# A nanobody against Waddlia chondrophila UPF0235 protein wcw_0540

The surface covered by this nanobody lay across several strands of the target, UPF0235 protein wcw_0540 from Waddlia chondrophila, and extended onto neighboring loops. All structures and binding outcomes here came from computation, not experiment.

Target sequence: MWISTKEGVVLPVKLIPNAGKDEISGWENGILKVRITAVPEKGKANAHLIKFLASQLKVSKSDITLIKGEKNRHKTLLIKGDADVVGERLSIYT

Starting nanobody: DVQLQESGGGLVQAGGSLRLSCAASGSIDGLLLIGWWRQAPGKEREFVARIVLGRIRELADSVKGRFTISIDSAENTLALQMNRLKPEDTAVYYCFALLYGGYWGQGTQVTVSS

Numbering ran sequentially along each chain, not by an antibody scheme, and residues are the binder's unless marked as the target's. Each variant was compared with the parent sequence, the best design up to that point.

## CDR2 and its flanks

The first change was I56->Y. The starting nanobody could not be placed reliably on the target, so I56 had no known partners. With I56->Y, the predicted hold on the target loosened. The variant's placement was also uncertain, leaving no contacts to explain the loss.

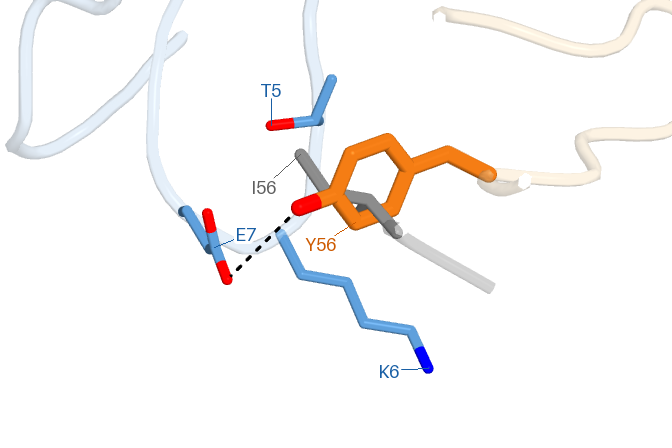
I56->Y near target T5, K6 and E7, with the old side chain in gray, the new one in orange and target residues in blue. These views use one predicted model apiece and draw its polar contacts as dashes; only those that persist from model to model count as bonds in the text.

R50->Q + R57->W replaced two arginines whose contacts were likewise unknown. It yielded a binder expected to grip less firmly than the parent sequence. No dependable binding geometry emerged to show why.

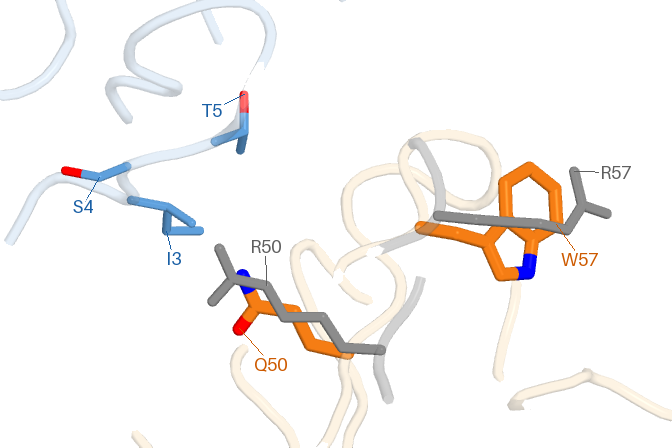
R50->Q + R57->W near target I3, S4 and T5.

R57->I + E58->Q removed adjacent opposite charges, again without known partners. This variant was predicted to bind worse. Its position stayed unresolved, and the starting sequence remained the parent.

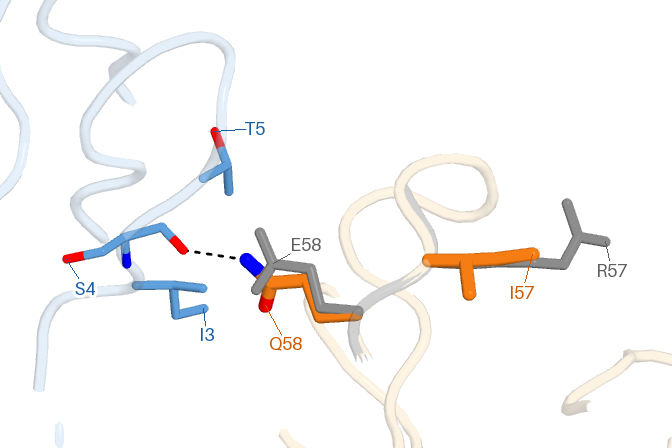
R57->I + E58->Q near target I3, S4 and T5, with the old binder laid onto the new pose.

## CDR1 and the neighboring loops

G30->D + L32->I altered two CDR1 residues that had no assignable contacts. Predicted affinity rose, and the variant became the parent sequence. The binder now took a definite position, with I32 resting against target P12 and D30 grazing target K68. The branched isoleucine may have fitted the proline ring better, or aspartate may have been drawn to the lysine, but neither change was tested alone.

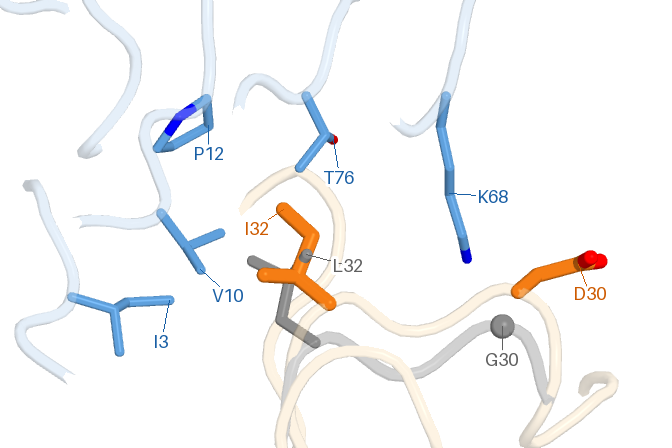
G30->D + L32->I near target I3, V10, P12, K68 and T76.

L33->M replaced a leucine that lay against target I3. The modelled hold was essentially unchanged, and the change was not kept. M33 only brushed target I3, while Y100 gained a hydrogen bond to target N72, possibly offsetting the lighter packing.

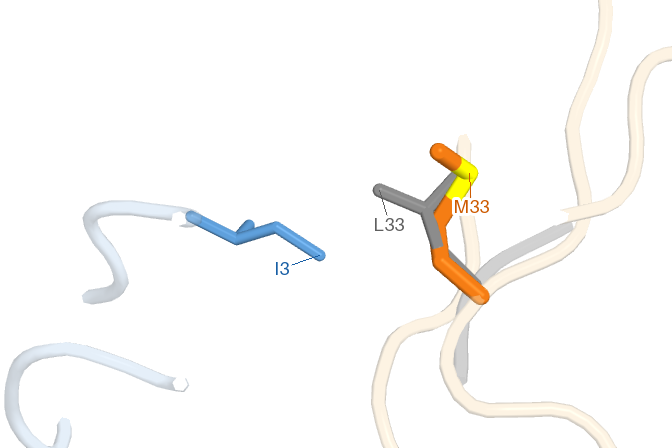
L33->M beside target I3.

L33->R + E58->L changed that leucine along with E58, which touched target T5 and hydrogen-bonded to the backbone of target K6. The resulting binder was predicted to grip far less firmly. It could no longer be placed reliably. A charge beside hydrophobic target I3, the loss of the hydrogen bond, or both could have been responsible.

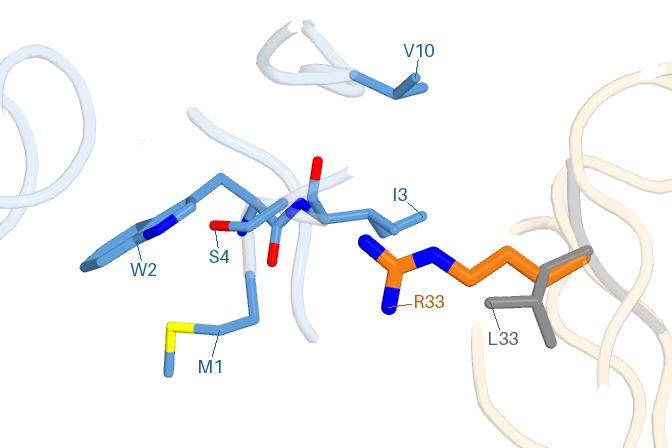
L33->R laid onto the parent's pose, near target M1, W2, I3, S4 and V10.

I32->L + I56->T restored leucine at the contact with target P12 and shortened a side chain lying along target K6 and E7. This variant bound far worse in the prediction. Its placement became uncertain, consistent with a preference for isoleucine at 32, although the smaller, polar T56 may also have cost packing.

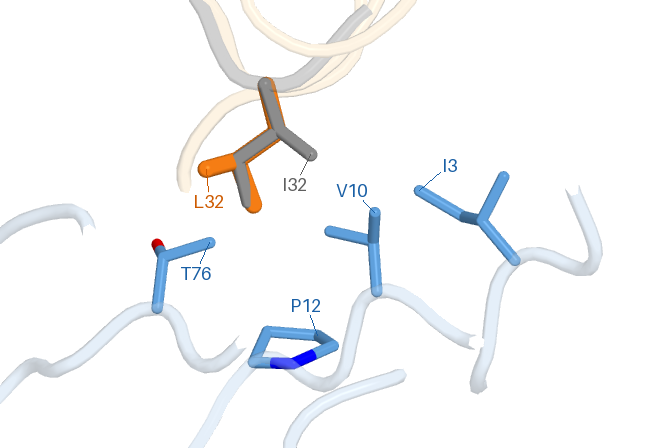
I32->L laid onto the parent's pose, near target I3, V10, P12 and T76.

L33->R + L53->M replaced the leucine on target I3 and another that contacted target V10 and I67. When the binder carried both changes, its computed affinity fell steeply. No reliable arrangement remained. Arginine at 33 had now appeared in two large losses, which made it a suspect without isolating it.

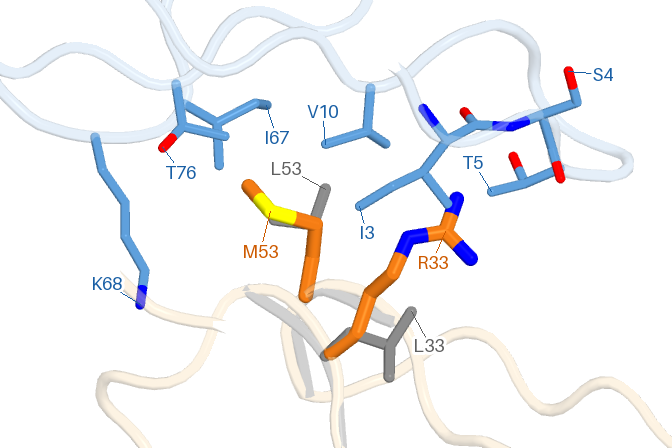
L33->R + L53->M laid onto the parent's pose, near target I3, V10 and I67.

L33->F + Y100->F enlarged the residue on target I3 and removed the hydroxyl from a CDR3 tyrosine resting on target H74. With this pair, the predicted hold loosened greatly. The binder again lacked a settled position, perhaps because a rigid ring at 33 crowded target I3.

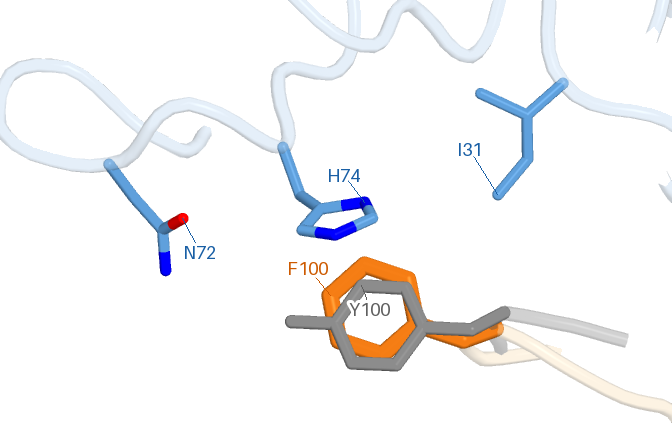
Y100->F near target I31, N72 and H74.

## The target's N-terminal strand and nearby loops

E58->Q neutralized the glutamate that contacted target T5 and the backbone of target K6. It yielded a binder predicted to grip far more firmly, and this became the parent sequence. Q58 hydrogen-bonded to the backbone of target S4, while R50 lost its own bond there. Packing of I56 on target K6 and of L98 on target I3 also disappeared.

An amide can both donate and accept hydrogen bonds and is cheaper to bury than a carboxylate, which may have suited this stretch of backbone. The same change had accompanied a loss when paired with R57->I in the starting sequence, so its benefit apparently depended on context.

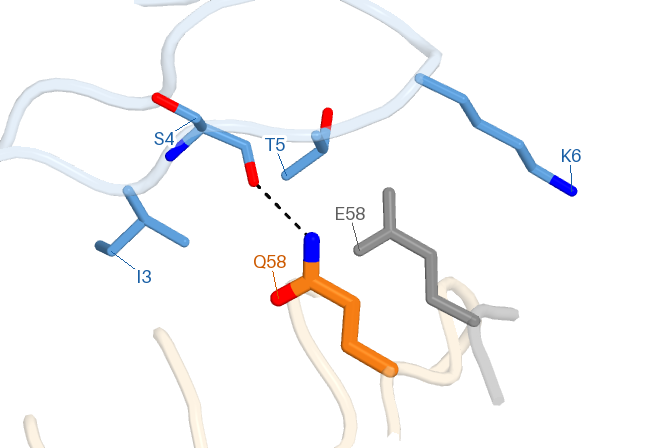
E58->Q near target I3, S4, T5 and K6.

L99->F + G102->Q changed a leucine that skimmed target I31 and a glycine whose backbone hydrogen-bonded to target N29. The variant was predicted to bind about as well and was set aside. Q102 kept the bond and lay against target N29 and G30, whereas F99 found no lasting partner. L98 reached target M1, and Y100 reached target I31 and K75. These extra contacts brought no clear benefit.

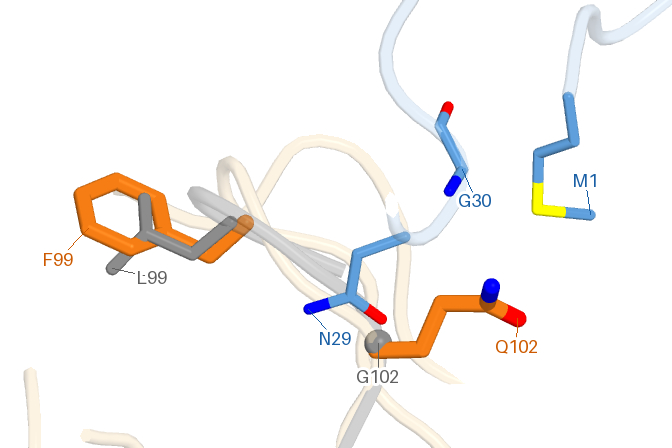
L99->F + G102->Q near target M1, N29 and G30.

R50->D + F96->Q reversed a charge lightly touching target I3 and S4 and replaced a phenylalanine without persistent target contact. Expected affinity dropped sharply. Neither new residue engaged the target steadily, and Q58 lost its bond to target S4. New packing of V52, I56 and Q58 on target V10, K6 and T5, respectively, did not compensate. The parent residues may have helped position the loops for that bond.

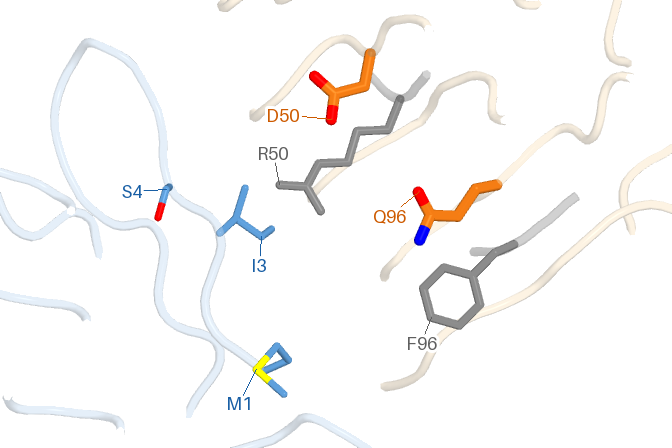
R50->D + F96->Q near target M1, I3 and S4.

L33->M + G54->A revisited the contact with target I3 and added a methyl group to a CDR2 glycine with no regular partner. With these changes, the modelled hold tightened, and both were carried forward. M33 sat against target I3, L98 gained contact with target M1, and A54 made no lasting contact. Since L33->M alone had been neutral, alanine may have steadied the loop, though that earlier test used a different parent sequence.

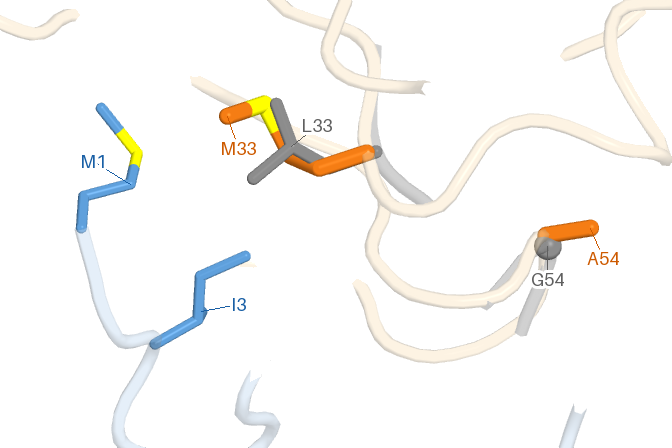
L33->M + G54->A near target M1 and I3.

## The strand face and the CDR3 contacts

L31->Y + L53->V replaced one leucine that grazed target K68 and another that rested on target V10. The pair gave a binder predicted to grip much less firmly. Y31 still only grazed target K68, and V53 met target I67 instead of V10. The backbone hydrogen bond to target K68 passed from D30 to D29, and both F96 and L98 left target M1, suggesting that the whole binder had shifted.

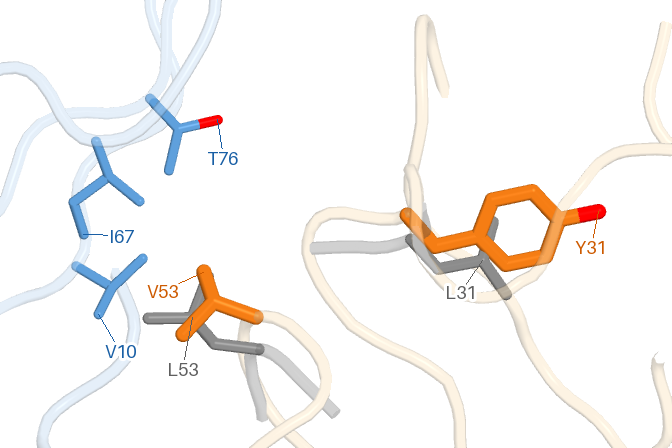
L31->Y + L53->V near target V10, I67 and T76.

M33->V + G102->I shortened the residue on target I3 and added a side chain to the glycine bonded to target N29. This variant was predicted to bind better and became the parent sequence. V33 retained contact with target I3, while I102 preserved the backbone hydrogen bonds and added packing against target N29 and G30. Glutamine had covered the same spot without a net gain, so the benefit may have come from isoleucine's hydrophobicity, valine's compact fit, or both.

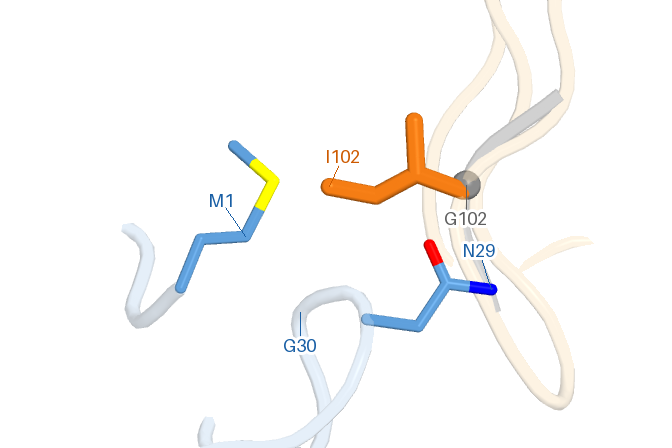
G102->I near target M1, N29 and G30.

Y100->F removed the hydroxyl from the ring lying on target H74. Computed affinity held about steady, and tyrosine was retained. F100 made the same contact, although V52 lost its packing on target T5. The hydroxyl thus seemed dispensable, pointing to L33->F as the likelier cause of the earlier paired loss.

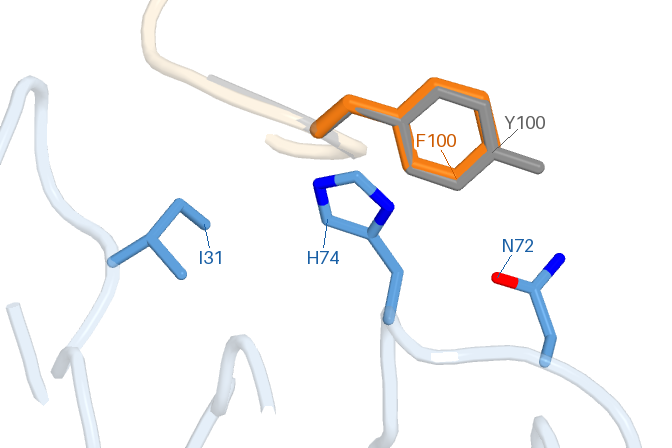
Y100->F beside target I31, N72 and H74.

I32->Y + Y100->Q enlarged the residue nestled against target P12 and T76 and removed the ring on target H74. With this pair, the predicted hold loosened severely, and the variant was dropped. It had no trustworthy placement. Crowding at 32 and lost aromatic packing at 100 were both plausible causes.

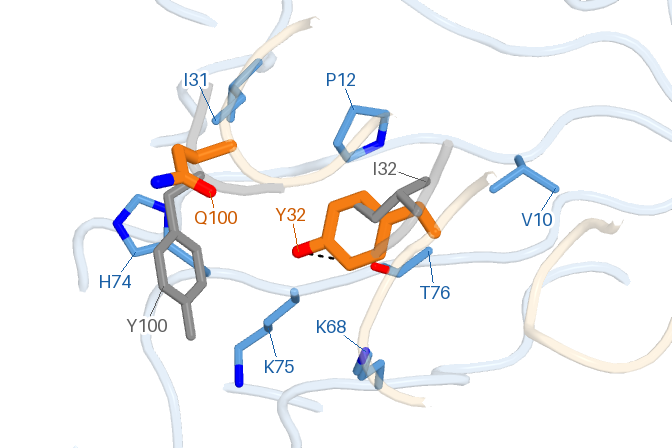
I32->Y + Y100->Q near target P12, I31, H74 and T76.

## The whole interface

The best design carried G30->D + L32->I + L33->V + G54->A + E58->Q + G102->I. It was predicted to bind far better than the start, with a confidently modelled interface.

Final nanobody: DVQLQESGGGLVQAGGSLRLSCAASGSIDDLIVIGWWRQAPGKEREFVARIVLARIRQLADSVKGRFTISIDSAENTLALQMNRLKPEDTAVYYCFALLYGIYWGQGTQVTVSS

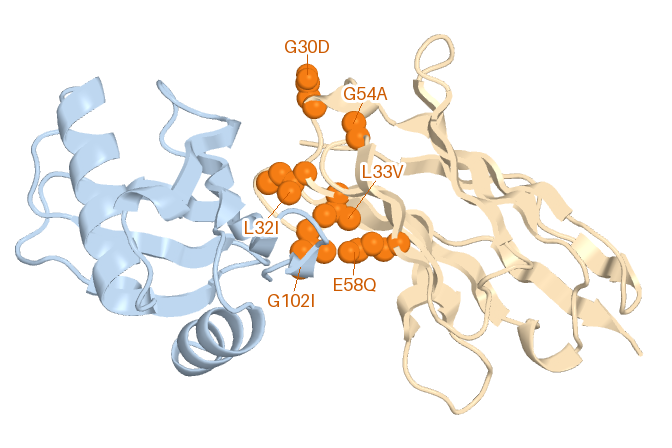
The final complex, with the target in pale blue, the binder in pale orange and side chains that differ from the start as orange spheres.

The predictions favored aliphatic side chains over the target's strands: I32 on target P12 and T76, a modest one such as valine at 33 on target I3, V52 on target I3 and T5, and L53 on target V10. The clearest single preference was glutamine at 58, bonded to the backbone of target S4. Nearby, I56 lay on target T5 and E7, and R55 formed a salt bridge with target E7. The backbone of D30 bonded to target K68.

In CDR3, the favored arrangement placed hydrophobic F96 and L98 on target M1, either tyrosine or phenylalanine at 100 on target H74, and isoleucine at 102 over target N29 and G30 with its backbone bonds intact.

The predictions argued against arginine or phenylalanine at 33, leucine or tyrosine at 32, and replacing R50, L53, I56, F96 or the ring at 100. Nearly all of these warnings came from paired changes, so the blame on any one residue remained an inference.